Side-chain substitutions in a minibinder against a MarR family regulator

The binder covers a largely helical surface of its target, a DNA-binding transcriptional regulator of the MarR family from Microbacteriaceae. This surface combines nonpolar side chains from the helices near both ends of the chain with a patch rich in lysine and arginine.

Target sequence: MNEALNDDLRIALMRIVRRMRFERADDDISDGHLSALFVLWKEGAQTLGSLSEHERVTPPSMNRTVNALVESGLVTRTTSPDDGRKVLIEATDAGLEIARETKRRRAAWFARQLEALPPDERDALAAAAPILRKLADS

Starting binder, 77 residues: SDDEELDELDEALEEAVEVIEKVVDKIESGEATASRPILFLMKVLLAVFYELAGGDREIQDRSASAGRRVAKLLEKS

Predicted starting complex, target first:
């Protein structure tokens, strides 16, 4: 049985996920606000409806998030040039930098945690990779 | 450019998620079996991938969806 391997790996990975959420460029921004910034960074300008769909929340809920982000100077609202009734939401340079830097910090932190794993935990991850590849390819 | 390093991360995450998705497909269809330790590893890795993939909705959605599927397999095992 791989029970000892499973317990060590589970604890290490759960701690990694919990700790990773602490890595962010701005301590005042919530996870939900940050998630919206990530979408705007990667997908570009969005309508309220499309951003609500990306985040899987209601439009009124997303509107409150967008209002907070506008108040913080991290996004702007403009009218769409193609349809004056449509509002486009876009990240400012400050918002883009928060998104990029947060993702960079999380990736760097994660890489350091993998490098710092005890040998038995590194061995456990290394042993699991070929098993997953074999199952995927079979 | 500023984003090249982060794009490379997203490419690696997508490849890792795809491997796990293929394994889940095979377990669900009955073509393969996996022990509880392997299922648990897959579930935790998908949670990590979700957090690292911030900004890539496709990778996040796939990670979360596969994670829910693995959780159901763990309940049955």
């Amino acid at each position: 049985m791989n029970e000892a391997l499973n317990d060590d790996l589970r604890i290490a990975l759960m701690r990694i996920v919990r700790r990773m959420r602490f890595e962010r460029a701005d301590d005042d921004i919530s996870d939900g606000h940050l998630s919206a910034l990530f979408v705007l960074w990667k997908e570009g300008a969005q309508t309220l409806g499309s951003l609500s769909e990306h985040e899987r929340v209601t439009p009124p809920s997303m509107n409150r998030t967008v209002n907070a982000l506008v108040e913080s100077g991290l996004v702007t609202r403009t009218t769409s040039p193609d349809d004056g009734r449509k509002v486009l939401i876009e990240a400012t340079d400050a918002g883009l930098e928060i998104a990029r830097e947060t993702k960079r910090r999380r990736a760097a932190w994660f890489a350091r945690q993998l490098e710092a794993l005890p040998p038995d935990e590194r061995d456990a991850l290394a042993a699991a990779a070929p098993i997953l590849r074999k199952l995927a390819d079979s | 450019s500023d984003d090249e390093e982060l794009d490379e991360l997203d490419e690696a995450l997508e490849e890792a998620v795809e491997v796990i998705e293929k394994v889940v497909d095979k377990i669900e269809s009955g073509e393969a079996t996996a022990s509880r330790p392997i299922l648990f590893l897959m579930k935790v890795l998908l949670a990590v991938f979700y957090e690292l993939a911030g900004g890539d909705r496709e990778i996040q959605d796939r990670s979360a969806s596969a994670g829910r599927r693995v959780a159901k397999l763990l309940e049955k095992s």

At the start, the binder's first helix offers D3, D7 and D10 to the target's R100, K42 and K103, then continues toward the target's C-terminus. Its second helix lies along target L13, V17, M20 and F110, and its third reaches target H54 and R56.

Every structure and every effect on binding described here comes from a prediction model's assessment of the interface, and none is measured. Each variant is compared with the reference, the best design up to that point, and substitution positions always refer to the binder.

The first variant changes K to R at position 26, in the first helix, and predicted binding is essentially unchanged. The lysine hydrogen-bonds to the backbone of target L135, A136 and S138, while the arginine bonds to that of L135 and D137 and leans against L135. One long, positive hydrogen-bond donor seems to serve about as well as another, and the starting design remains the reference.

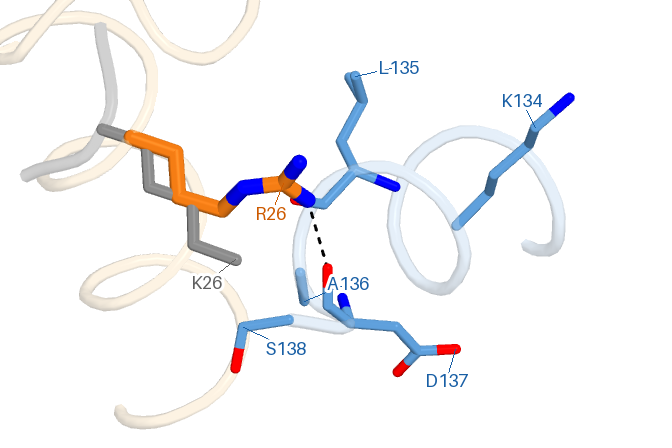
K to R at binder position 26 beside target L135 to S138, with the old side chain gray, the new one orange and target residues blue. Here and below, any dashes link polar atoms that lie close in one sampled model; the text goes by what most predictions agree on, which may be fewer bonds.

With K to N at position 26, the modelled interface improves. Asparagine keeps the hydrogen bonds to the backbone of target L135 and A136 and still touches S138, though it no longer bonds to it. A short, neutral amide may hold the end of the target's helix at less cost in flexibility. This variant becomes the reference.

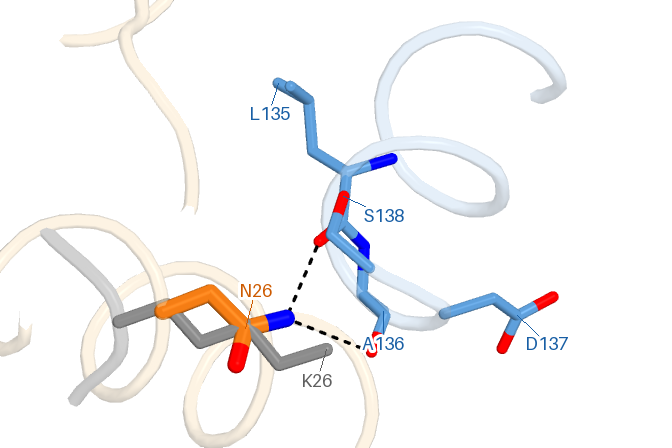
K to N at binder position 26, with target L135, A136, D137 and S138.

Changing K to W at position 22, a turn earlier in the same helix, gives a poorer predicted binder. The lysine rests against target A136, whereas the tryptophan variant cannot be placed reliably on the target. The rigid indole may be too bulky here, but there are no trustworthy contacts to confirm it. K22 stays.

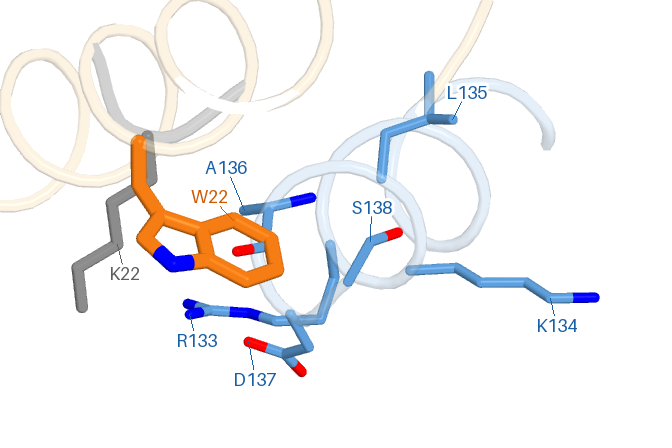
K to W at binder position 22, laid onto the earlier design's pose near target R133 to S138.

Next comes V to I at position 23, which makes the design less likely to bind, by the model. In the reference, this valine nestles among target L132, L135 and A136. With isoleucine, the model settles on no dependable arrangement of the complex. The pocket may lack room for even one more carbon, and valine is retained.

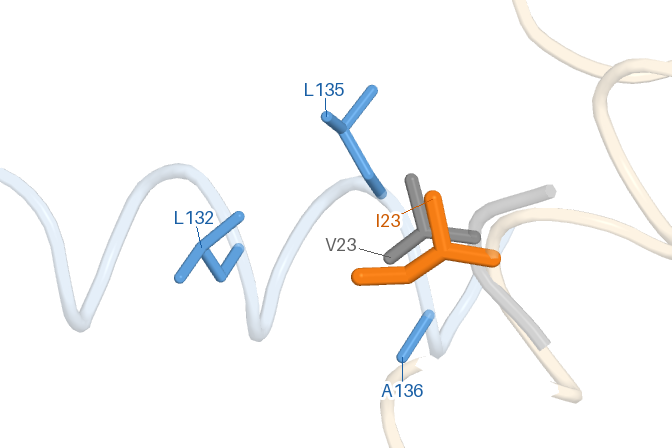
V to I at binder position 23, with target L132, L135 and A136.

A substitution of G to E at position 54, in the loop after the second helix, is inferior by the score. The glycine makes a backbone hydrogen bond to target K103, and the glutamate variant has no clear binding mode. One possibility is that a carboxylate sits badly so near target F38. The reference is unchanged.

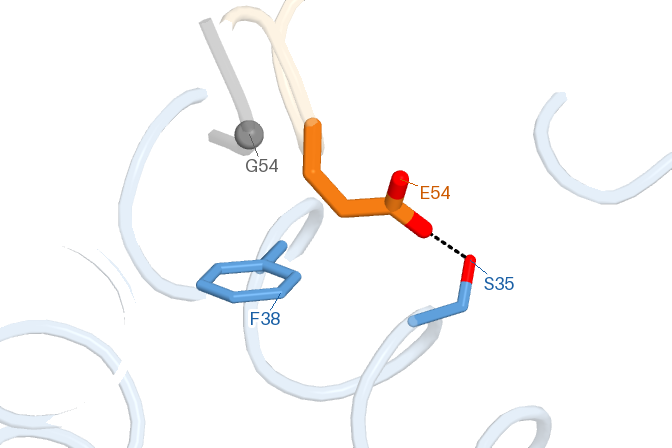
G to E at binder position 54, with target S35 and F38.

For L to I at position 9, in the first helix, the modelled interface is about as good as before. Leucine only grazes target K103 and A107, and isoleucine makes firmer contact with A107. This marginal position appears to accept either shape, and leucine stays.

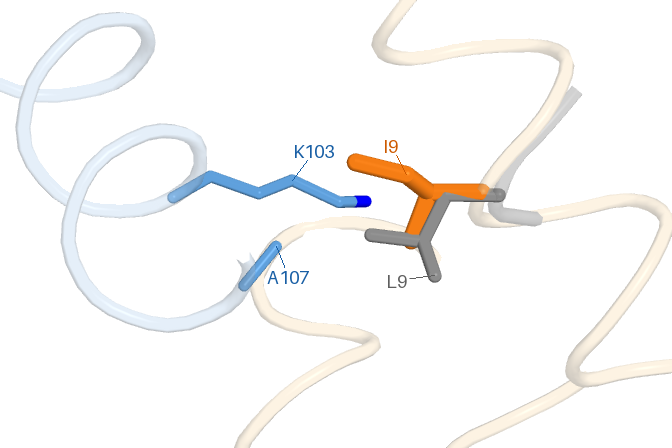
L to I at binder position 9, with target K103 and A107.

The next variant pairs E to Y at position 51, in the second helix, with G to V at position 54, and it is a comparable predicted binder. Tyrosine gives up the glutamate's salt bridges to target R21 and R106, keeps contact with M20 and R21, and makes a backbone hydrogen bond to R106. Valine preserves the backbone bond to target K103 and adds packing against F38 and K103, so position 54 can hold a side chain in this setting. The new packing may offset the lost salt bridges, but the two effects cannot be separated. Neither substitution is kept.

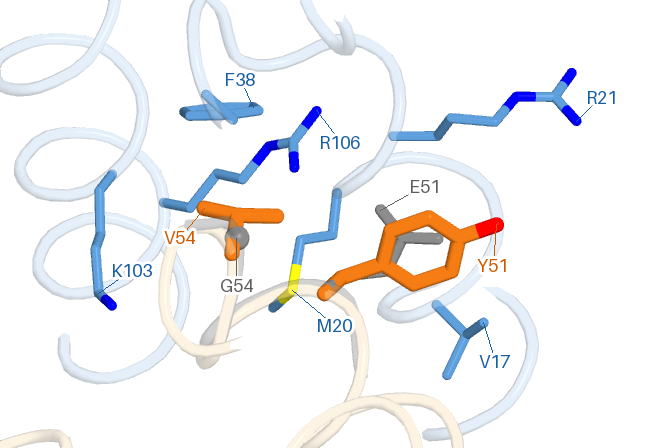
E to Y at binder position 51 and G to V at 54, with target V17, M20, R21, F38, K103 and R106.

Replacing F with W at position 40, in the second helix, leaves the design about equally likely to bind, by the model. Phenylalanine lies against target R10, and tryptophan also reaches target N6 and L9. Elsewhere, binder R57 stops packing against target H54. The wider ring brings no net benefit, so F40 remains.

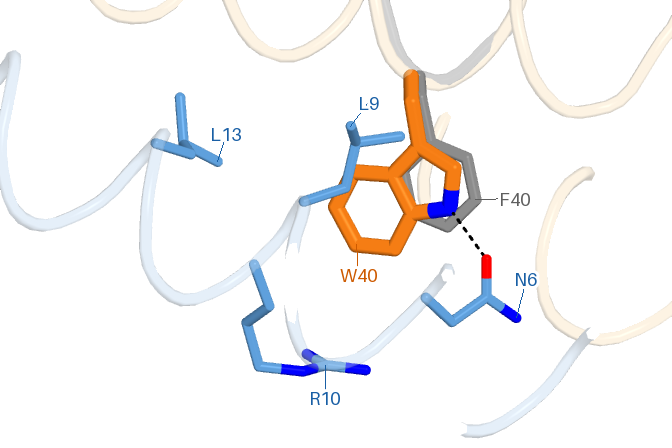
F to W at binder position 40, with target N6, L9, R10 and L13.

When P to A at position 37 is combined with E to F at position 51, predicted binding is stronger. Near the start of the second helix, alanine touches target L5 where proline touched N6. Phenylalanine loses the salt bridges to target R21 and R106 but stays against M20 and R21. Binder F40 and L41 also gain contacts, with target M14 and L125 respectively. The helix may be seated better on this nonpolar surface, although neither substitution can take the credit alone. Both enter the new reference.

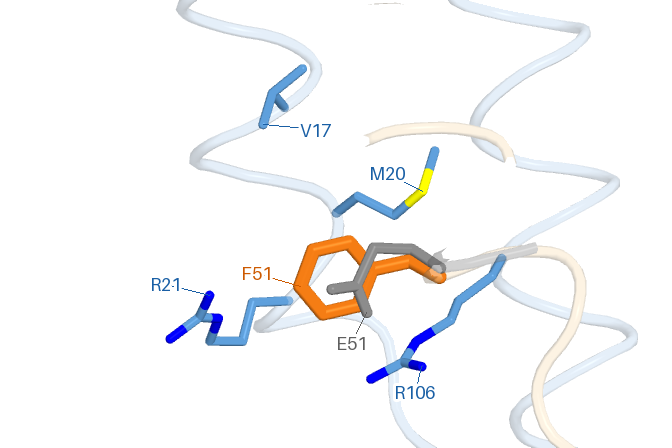
E to F at binder position 51, with target V17, M20, R21 and R106.

With L to W at position 6, in the first helix, the modelled interface deteriorates. Leucine fits between target W41 and the long side chains of R100, K103 and R104. Tryptophan loses R100, and binder L9 loses its contact with target K103. The larger ring probably disturbs the fit of this end of the helix, and leucine is kept.

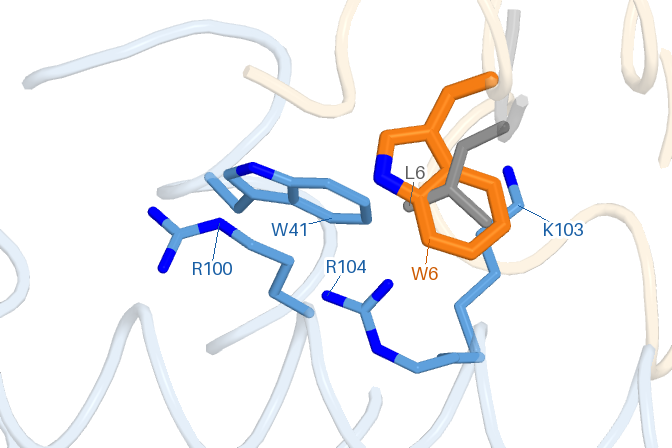
L to W at binder position 6, with target W41, R100, K103 and R104.

The variant with L to G at position 41 is a much poorer predicted binder. Leucine reaches from the second helix to target L125, while glycine makes no lasting contact. Other contacts rearrange, and a new salt bridge from binder R57 to target E55 does not compensate. Glycine probably both leaves a cavity and loosens the helix. L41 stays.

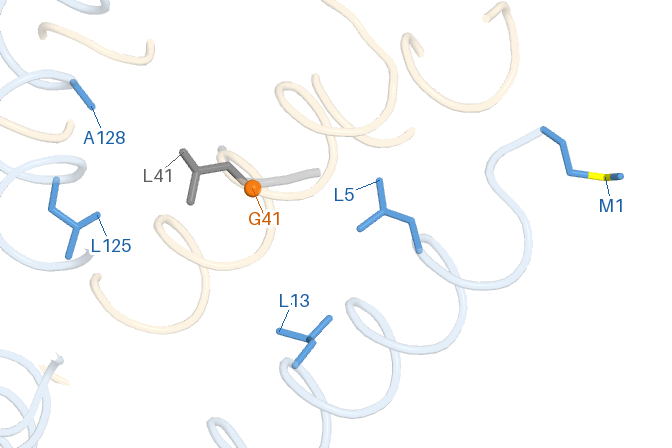
L to G at binder position 41, with target M1, L5, L13, L125 and A128.

Returning N to K at position 26 makes predicted binding weaker. Lysine keeps the bonds to the backbone of target L135 and A136 and adds hydrogen bonding to S138, yet binder A37, I38 and F40 lose contact with target L5, I131 and M14, respectively. The longer side chain may shift the binder, so that extra local bonds cost packing elsewhere. Asparagine, now favored over lysine in two backgrounds, remains.

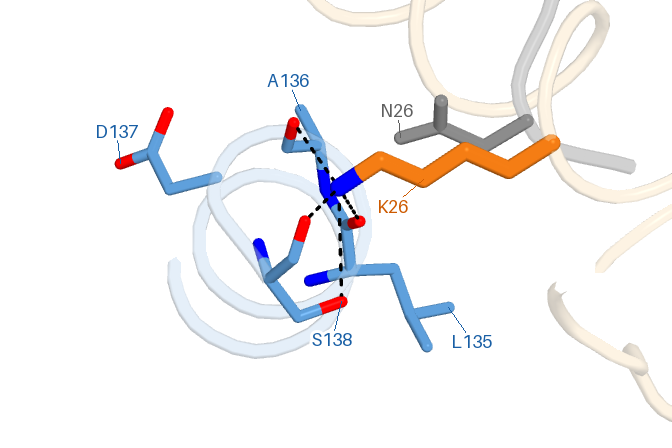
N to K at binder position 26, with target L135, A136, D137 and S138.

Changing V to I at position 44, in the middle of the second helix, is inferior by the score. Both residues touch target L13, but with isoleucine the nearby binder L41 loses target L125. The added carbon may prop the helix slightly away from the surface, and the reference keeps valine.

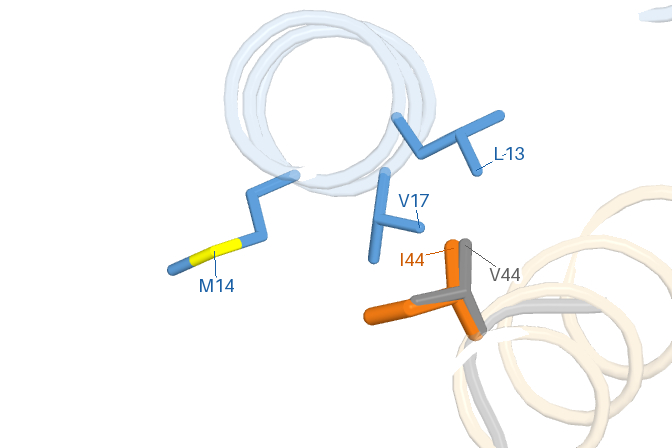
V to I at binder position 44, with target L13, M14 and V17.

With A to L at position 32, in the loop after the first helix, the design is less likely to bind, by the model. Alanine just brushes target L135 and S138. Leucine presses against L135, but binder V23 loses target L132 and binder N26 loses target S138. The new contact seems to crowd out existing ones, so A32 stays.

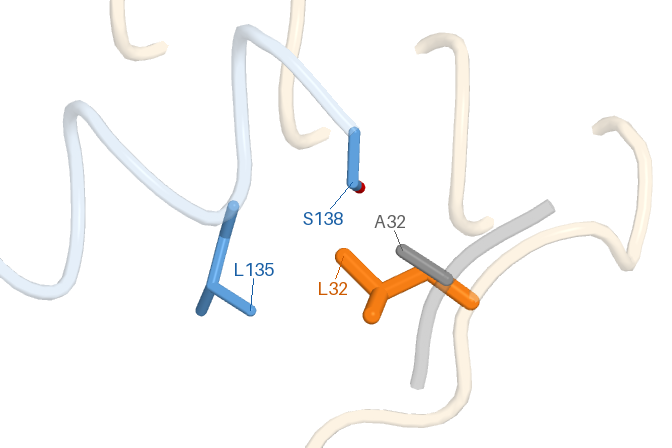
A to L at binder position 32, with target L135 and S138.

For L to E at position 52, at the end of the second helix, predicted binding is far weaker. Leucine occupies a pocket formed by target M20, R106, A107 and F110, and with glutamate the model finds no convincing placement for the binder. Burying a charge among these mostly nonpolar residues is probably costly, even with an arginine nearby. The substitution is dropped.

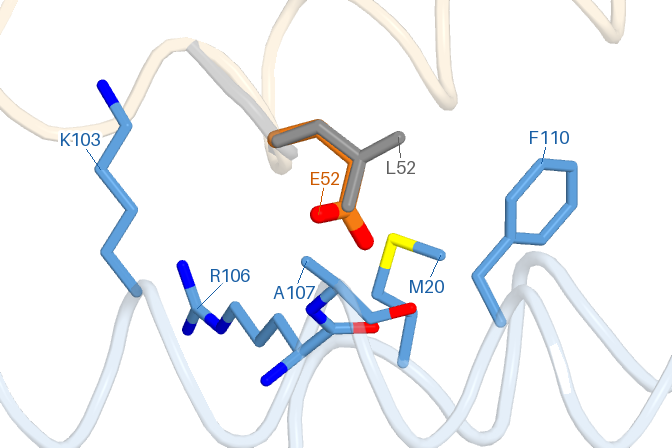
L to E at binder position 52, laid onto the earlier design's pose among target M20, K103, R106, A107 and F110.

Reversing a charge with R to E at position 57, in the third helix, makes the modelled interface improve greatly. Arginine hydrogen-bonds to the backbone of target H54 but lies close to the similarly charged R56. Glutamate hydrogen-bonds to H54 and rests against it, while binder F40 and L41 both gain contact with target L13. Relief of repulsion from R56 may contribute. However, the glutamate itself lies near the acidic target E43 and E55, and a few contacts elsewhere are lost, so the contacts do not fully explain the size of the gain. This variant becomes the reference.

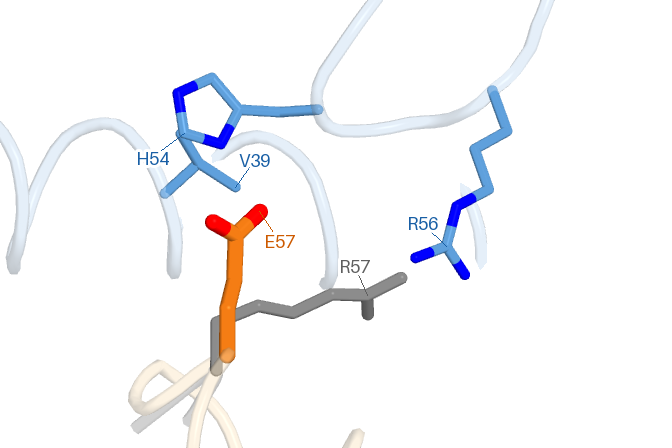
R to E at binder position 57, with target V39, H54 and R56.

Combining E to R at position 14 with V to I at position 23, both in the first helix, gives a design far inferior by the score. Neither residue at position 14 has a stable target contact. Isoleucine adds target L132 to the valine's contacts with L135 and A136, while binder L6, A37 and I38 lose target R104, N6 and M1, respectively. Isoleucine was already unfavorable alone in an earlier reference, but the charge reversal may also contribute. Neither is kept.

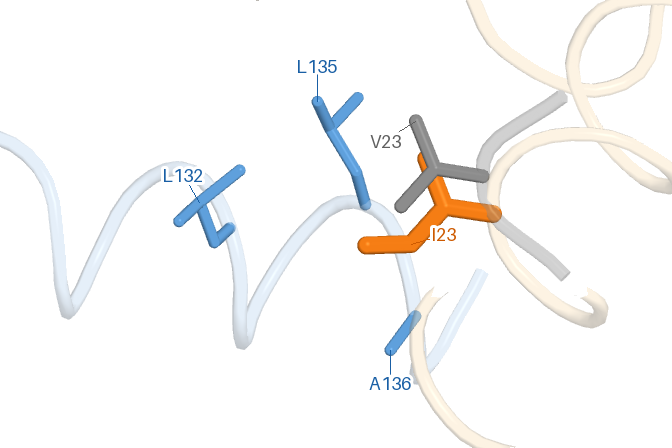
V to I at binder position 23, with target L132, L135 and A136.

The best design overall is therefore the variant that introduces E57. It differs from the start by K to N at position 26, P to A at 37, E to F at 51 and R to E at 57. It is a far better predicted binder than the starting design, and its interface is modelled with confidence.

Final binder: SDDEELDELDEALEEAVEVIEKVVDNIESGEATASRAILFLMKVLLAVFYFLAGGDEEIQDRSASAGRRVAKLLEKS

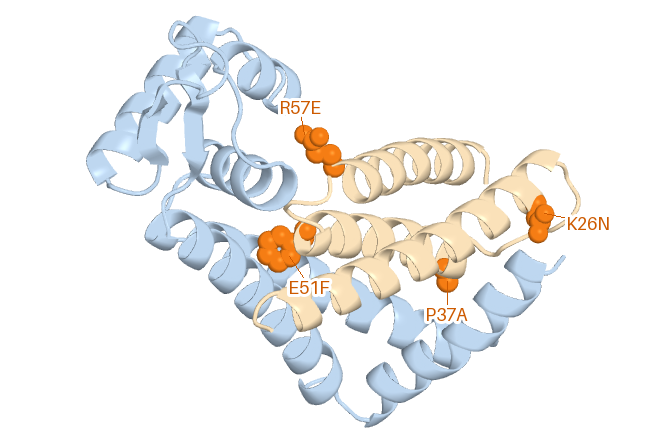
The whole final complex, with the target pale blue, the binder pale orange and the side chains that differ from the start as orange spheres.

For this target, the predictions favor a closely fitted nonpolar second helix. Binder L41 and V44 meet target L13, and L52 meets target R106 and F110. An aromatic ring suits binder position 40, and F51, favored together with A37, spreads over target M20, E23, R24, R106 and W109. In the first helix, the model prefers leucine at position 6 beside target W41, and valine at 23 with asparagine at 26 against the target's C-terminus.

Around this core, the favored design is acidic. Binder D3, D7, D10 and D61 keep their salt bridges to target R100, K42, K103 and R56, although these aspartates are never varied, and glutamate is strongly preferred to arginine at binder position 57, beside target H54. The predictions argue against extra bulk at binder positions 6, 22, 23, 32 and 44, against glutamate at 52 or 54, and against removing the side chain at 41.